# A helical minibinder against a CMP/dCMP-type deaminase

The surface covered by the binder ran from a charged helix across a neighbouring loop, with further loops at its edges. It belonged to a CMP/dCMP-type deaminase domain-containing protein from Berkelbacteria bacterium, and the 90-residue minibinder met it with its first and second helices. None of these binders was made or assayed; all structures and outcomes were computed.

Target sequence: MNVLHGAKGMKAERYFREAAELARHATCLRGRGGSVIVSNSTIIGRGYNSPPANLESNRTCLNEYPGTEKPRFDRTCCVHAEWRAILDAVAHHPDQLAGSRIYYVRINDRGEIEHAGQPYCTACSRLALEAGIAEFALWHERGMTAYDTAEYDRLSYAFFLTR

Starting binder: NEELEKRLAELIAEKEKIFDQSLPLYRKMKKAYIAGKAYEKEGSEDALRKAAEKEAEGQRADAQHDEKYGQWRVVDAQIDDVREQIRAAN

A model of the two together, with the target as the first chain:
Amino acid sequence: MNVLHGAKGMKAERYFREAAELARHATCLRGRGGSVIVSNSTIIGRGYNSPPANLESNRTCLNEYPGTEKPRFDRTCCVHAEWRAILDAVAHHPDQLAGSRIYYVRINDRGEIEHAGQPYCTACSRLALEAGIAEFALWHERGMTAYDTAEYDRLSYAFFLTR
Amino acid sequence: NEELEKRLAELIAEKEKIFDQSLPLYRKMKKAYIAGKAYEKEGSEDALRKAAEKEAEGQRADAQHDEKYGQWRVVDAQIDDVREQIRAAN
């Protein structure tokens, strides 16, 4: 992984802020996230988390479930911002996904960027690997950080081993 | 170019104004949908009537929030165009 400094940091900050602007349109009731995919200084995919197809009739995060049948994040219905960004890029810029970088942020209730915790979403890491995305970027408290996608996947799995 | 940079700043301010207008709509939508589901769970005839009212409130706020997204997309496209022009001028 590489902490992004100087001109690389300023460029990355712009893309994180683009992702945060997308997150402001999310309708997730638990937490809002946004994602952009960048290739050759061009955004090739955009996404924010909301019910499938942005249809309220597909919302399941308020449904009752008996006991603790599944982890909450995969039972809340919302399509991940990363998944939507990848689908968007596949649909409109499929030849540019290889070698690209995906950015992801969450926003607080004021619409401000929250610092990311450790990588943990293996669904997102596996899909990014499948799409040929080279790097996965998060904005940690210690700084904006780009991970090799394979490293991001390993760290996402390791999150559950240390819990 | 100074004129292009001024226009970019104006468009960025317009996006922030749209976000300021959209945030209370999101909060209203969220509150209404959660209350509606709580009334559905209660299940009395009066509670089911209140659930329908809250669902309608949520849908109206949701539609207004989506209108702000449409406005944001127009401004965002204008920003992209101005940034392209700045890049071409330098």

Each round mutated the incumbent, the best binder so far, and was judged against it.

## The target's helix and adjoining loop

Round 1 put methionine in place of both Leu23, on the binder's first helix, and His65, on its second. The predicted effect was negative. Leu23 had rested against target Arg110, and His65 against target His25. The variant could not be placed reliably on the target, and neither mutation could be singled out.

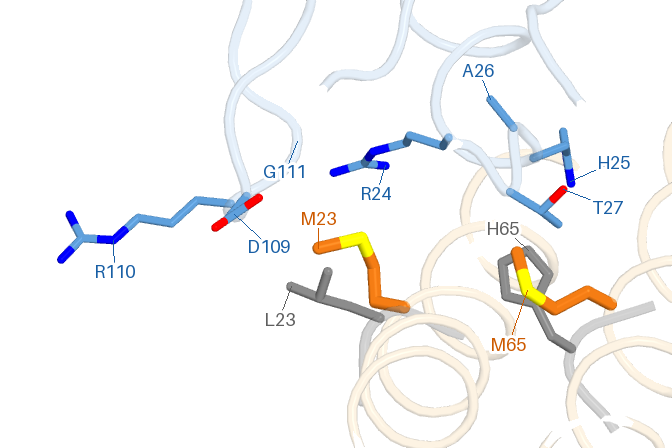
Methionine in place of Leu23 and His65, near target His25 and Arg110, with old side chains gray, new ones orange and target residues blue. Throughout, dashed lines are the polar contacts of just the one model drawn; the text follows the consensus of the predictions, so the two can differ.

Round 2 tried glutamate in place of Phe19 and methionine in place of Lys37, both on the first helix. Predicted affinity was far lower. Phe19 had lain against target Glu21 and Arg24, and Lys37 against target Leu62. An acid beside Glu21 may have been repelled, but the paired mutations and an uncertain binding geometry left this a guess.

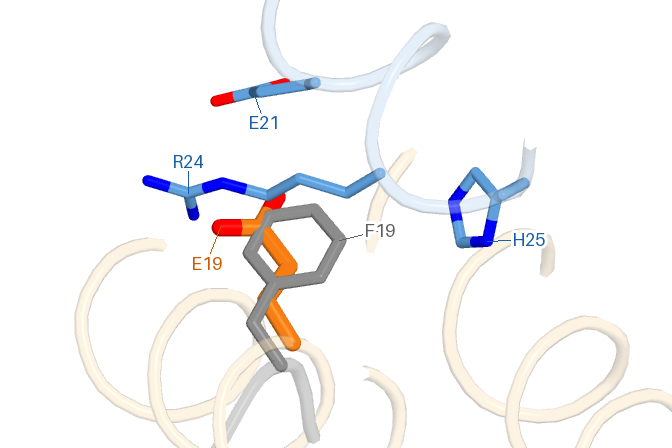
Glutamate in place of Phe19, overlaid on the earlier design's pose beside target Glu21, Arg24 and His25.

Round 3 put histidine in place of Asp62, on the second helix, and was predicted to strengthen binding. The aspartate had sat close to another negative charge, target Glu56. Histidine hydrogen-bonded to that glutamate and packed against it and target Thr27, plausibly turning repulsion into attraction. Although binder Trp72 lost contact with target Glu21, this variant became the incumbent.

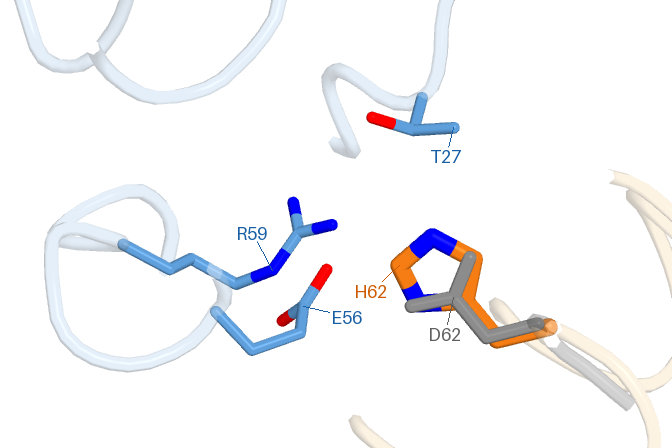
Histidine in place of Asp62, with target Thr27, Glu56 and Arg59.

In round 4, glutamate in place of Asp66, a turn further along, made the design less likely to bind, by the model. Asp66 had no consistent partner, and the longer acid only grazed target Thr27 and Tyr48. Binder Arg83 gained a salt bridge to target Glu18, so the contacts did not explain the decline.

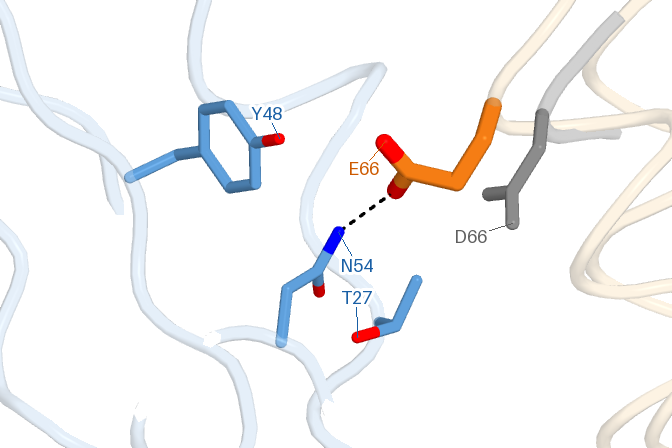
Glutamate in place of Asp66, with target Thr27, Tyr48 and Asn54.

Round 5 tried glutamine in place of Glu16, on the first helix, and predicted affinity was lower. The mutation removed a negative charge near target Glu21 and left only a glancing contact with target Arg24. The acid's attraction to that arginine, a salt bridge in the starting design, may have outweighed the repulsion.

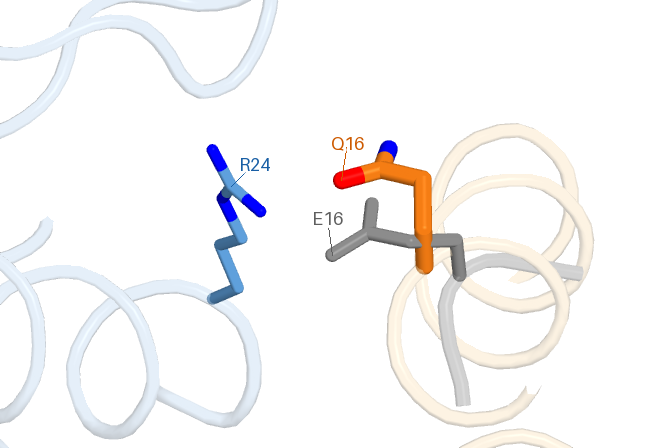
Glutamine in place of Glu16, with target Arg24.

Round 6 put asparagine in place of His65. The predicted effect was strongly negative. The histidine had packed against target His25, whereas the variant had no dependable placement. A smaller, polar amide may have covered the target's ring too poorly.

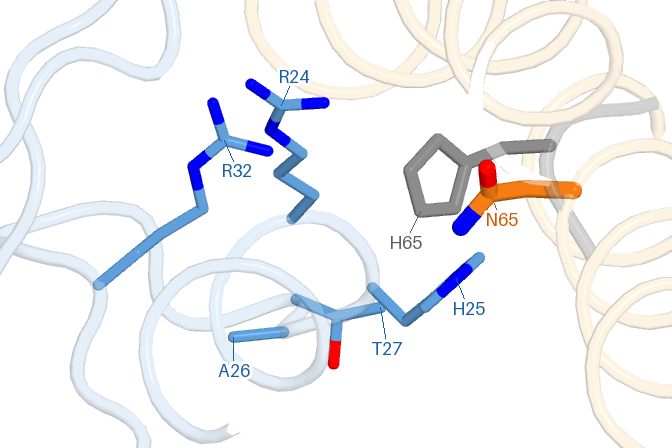
Asparagine in place of His65, with target Arg24, His25 and Thr27.

Round 7 combined tyrosine in place of Phe19 with glycine in place of Lys30, a first-helix pair predicted to weaken binding. Phe19 had touched target Glu21, Arg24 and His25, while tyrosine kept only Arg24. Glycine gave up most of the lysine's packing against target Leu29 and may have loosened the helix. Either mutation could have been responsible, and new packing elsewhere, including binder Tyr26 against Leu29, did not compensate.

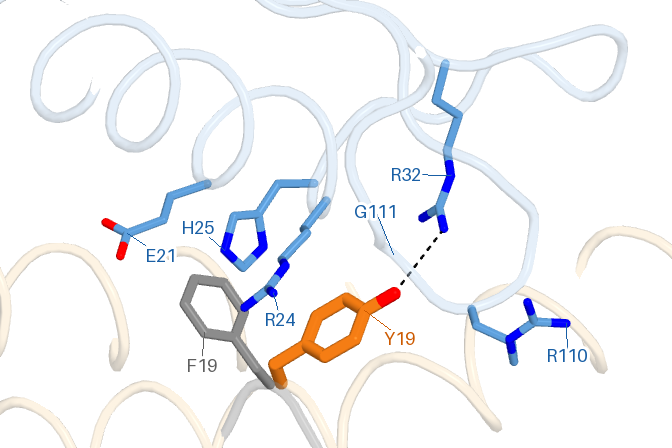
Tyrosine in place of Phe19, with target Glu21, Arg24 and His25.

Round 8 put alanine in place of Phe19. Predicted affinity was far higher. Alanine kept only the contact with target Glu21, but its neighbours gained: binder Lys15 packed against Glu21 and formed a salt bridge with target Glu18, while binder Asp20 paired with target Arg24. Binder Asp76 also no longer sat near the like charge of Glu21. The bulky ring had probably kept the charged surfaces from settling together. The new incumbent carried Ala19 and His62.

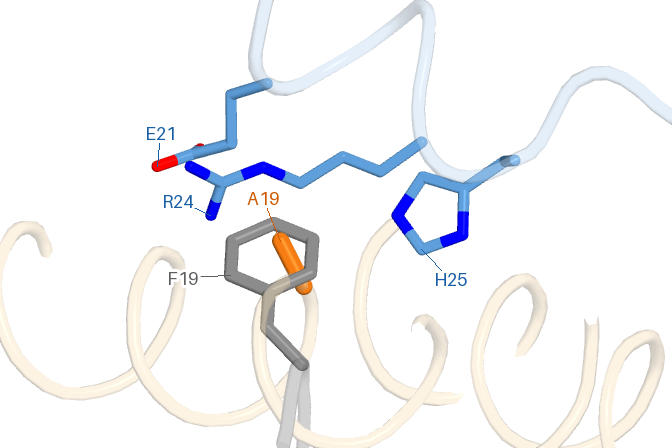
Alanine in place of Phe19, with target Glu21, Arg24 and His25.

## The loops around target Leu29 and Asp109

Round 9 tried glutamine in place of Leu23 and glutamate in place of Lys41, both on the first helix. Predicted affinity was about the same, and the incumbent stayed. Leucine had packed against target Arg24, Arg110 and Gly111; glutamine kept Arg24 and hydrogen-bonded to its backbone and to target Arg32. At binder position 41, a salt bridge with target Glu64 became a meeting of like charges. A gain and a loss may have cancelled, but neither mutation was tried alone.

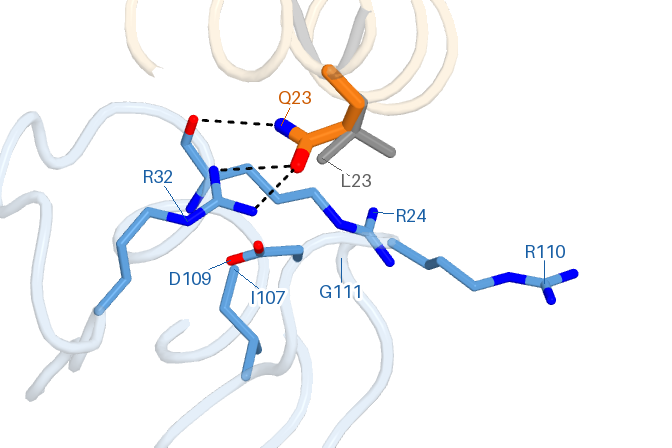
Glutamine in place of Leu23, with target Arg24, Arg32, Arg110 and Gly111.

In round 10, glutamine in place of Lys30 had a negative predicted effect. Glutamine still lay against target Leu29 and added a hydrogen bond to its backbone, but the lysine's salt bridge with target Asp109 was gone. The charge seemed to be worth more than the neutral bond.

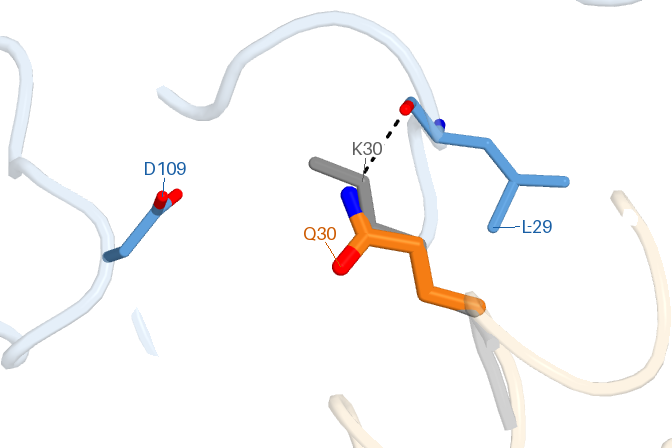
Glutamine in place of Lys30, with target Leu29 and Asp109.

Round 11 put tyrosine in place of the neighbouring Met29. By the model, the design was less likely to bind. Tyrosine kept methionine's contact with target Thr27 and reached target Leu29, but binder His62 lost its own packing against Thr27. The rigid ring may have crowded a spot that both helices shared.

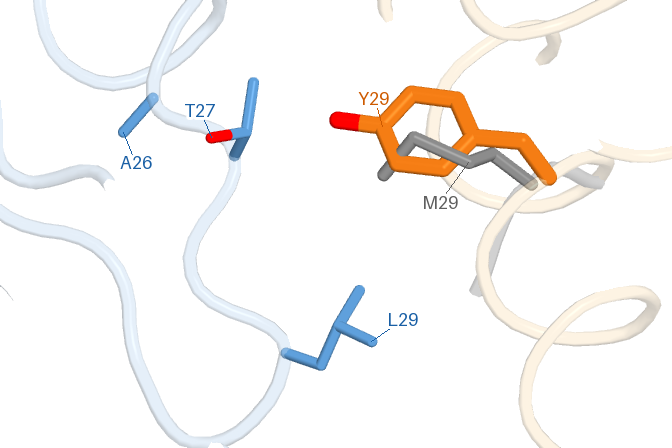
Tyrosine in place of Met29, with target Ala26, Thr27 and Leu29.

Round 12 placed phenylalanine on each helix, in place of Tyr33 and Lys68. This was predicted to weaken binding greatly. Phe33 kept the tyrosine's contact with target Leu29 and added target Glu56, while either residue at 68 merely brushed target His25. Further away, binder Leu23 lost its packing against target Arg24, Arg110 and Gly111, and binder Arg73 approached the like charge of target Arg46. That suggested a shift of the whole binder, not traceable to either mutation alone.

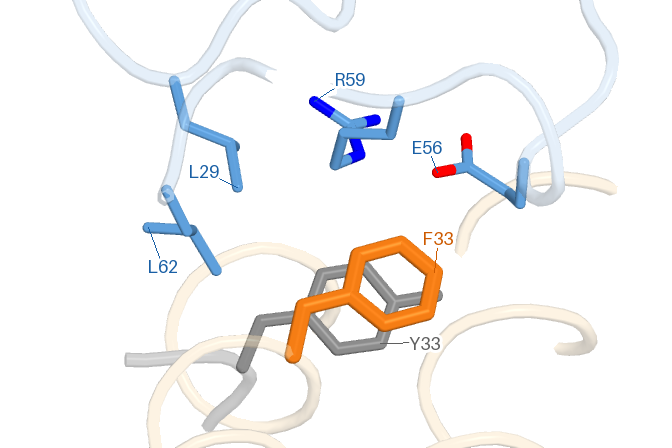
Phenylalanine in place of Tyr33, with target Leu29, Glu56, Arg59 and Leu62.

Round 13 tried phenylalanine in place of Arg27, on the first helix. Predicted affinity was lower. The ring still touched target Asp109 but could not make arginine's hydrogen bond to its backbone. Binder Lys15 also lost packing against target Glu21, as did binder Leu23 against target Arg24 and Gly111, so the ring may have disturbed the fit along the helix.

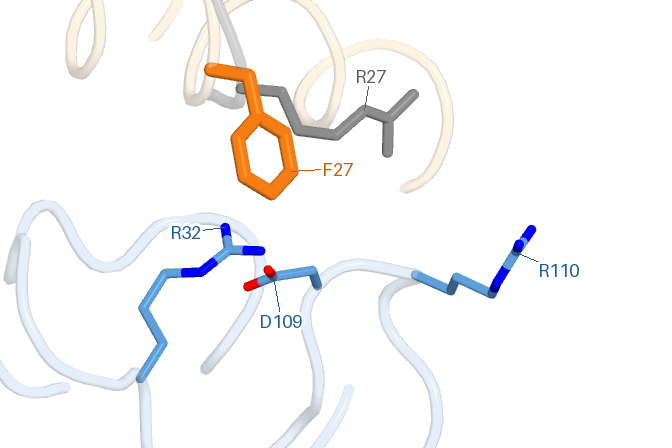
Phenylalanine in place of Arg27, with target Arg32, Asp109 and Arg110.

For round 14, leucine went in place of Tyr26, and the design was much less likely to bind, by the model. Tyrosine had lain against target Thr27 and Arg32 while hydrogen-bonding to the backbone of target Cys28. No trustworthy complex emerged with leucine, perhaps because it offered neither the flat ring nor the hydroxyl.

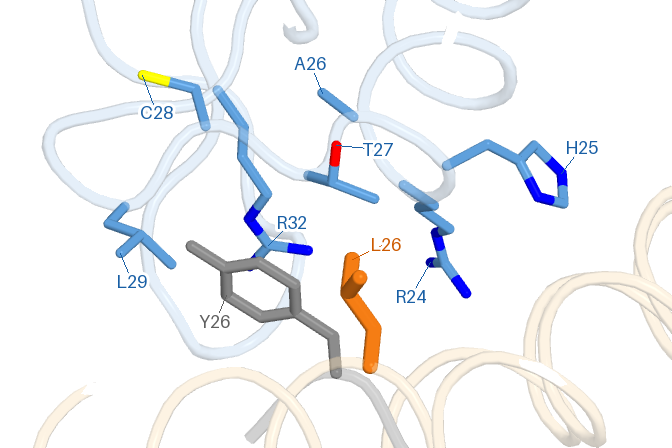
Leucine in place of Tyr26, with target Thr27, Cys28 and Arg32.

Round 15 put serine in place of Arg27. The predicted effect was roughly neutral, and the incumbent was retained. Serine gave up arginine's hold on target Asp109 and found no lasting partner. That hold thus appeared dispensable, suggesting that phenylalanine had suffered from its rigid bulk more than from the missing hydrogen bond.

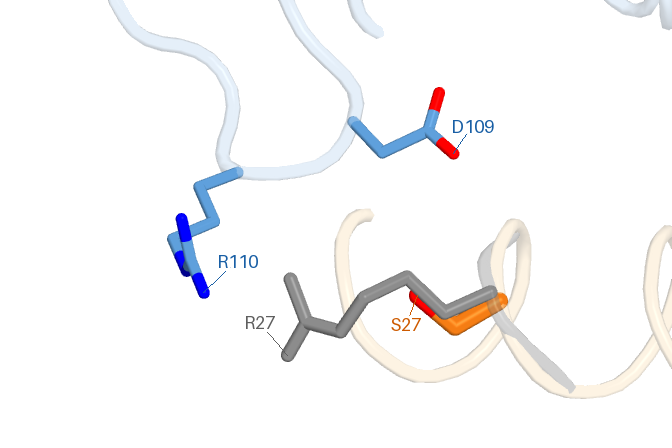
Serine in place of Arg27, with target Asp109 and Arg110.

## The second helix over target His25

Round 16 combined methionine in place of His65 with glutamate in place of Asp66. The predicted effect was positive, and both were kept. Histidine had touched target His25 and hydrogen-bonded to the backbone of target Arg24; methionine lay across His25 and target Thr27. Glu66 only skimmed target Asn54, where aspartate had lacked a partner. Binder Ser22 moved its hydrogen bond from the Arg24 backbone to His25, binder Ala19 reached Arg24, and binder Tyr33 hydrogen-bonded to target Glu56.

Flexible, nonpolar methionine may have fitted this patch better, but the credit belonged to the pair. Each mutation had appeared in a losing variant of an earlier incumbent, Met65 alongside Met23 and Glu66 alone, so context probably mattered.

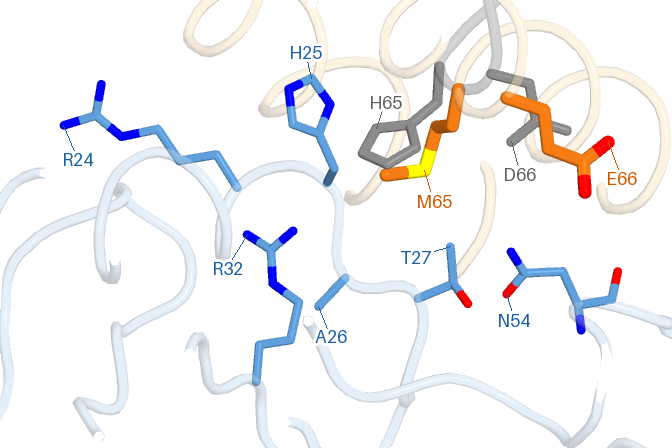
Methionine in place of His65 and glutamate in place of Asp66, with target Arg24, His25, Thr27 and Asn54.

## The whole interface

The best design came from round 16 and carried Ala19, His62, Met65 and Glu66. Its interface was modelled with confidence, and its predicted affinity was far higher than the starting binder's.

Final binder: NEELEKRLAELIAEKEKIADQSLPLYRKMKKAYIAGKAYEKEGSEDALRKAAEKEAEGQRAHAQMEEKYGQWRVVDAQIDDVREQIRAAN

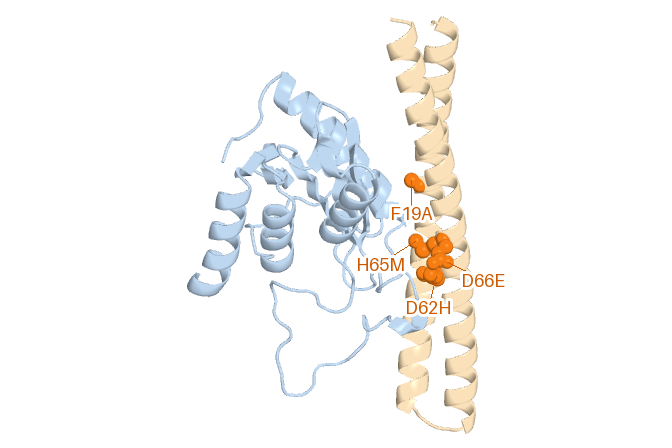
The final complex, with the target pale blue, the binder pale orange and side chains that differ from the start as orange spheres.

On the binder's first helix, the predictions favored a small residue at 19, flanked by Lys15 and Asp20 to complement target Glu18, Glu21 and Arg24, with the acid at 16 retained. Against the target's loops they favored tyrosine at 26, flexible methionine at 29 and a positive charge at 30 for target Asp109, while position 27 tolerated serine. Binder Tyr33 bonded to target Glu56, though its contribution was never isolated.

On the second helix, they favored a hydrogen-bond donor at 62 facing target Glu56, and methionine at 65 accompanied by glutamate at 66. Binder Tyr69 and Trp72 covered target Leu22 and His25 but were never varied. The choices to avoid, by the model, were an aromatic ring at 19, 27 or 29, an acid at 62, asparagine at 65 and leucine in place of Tyr26.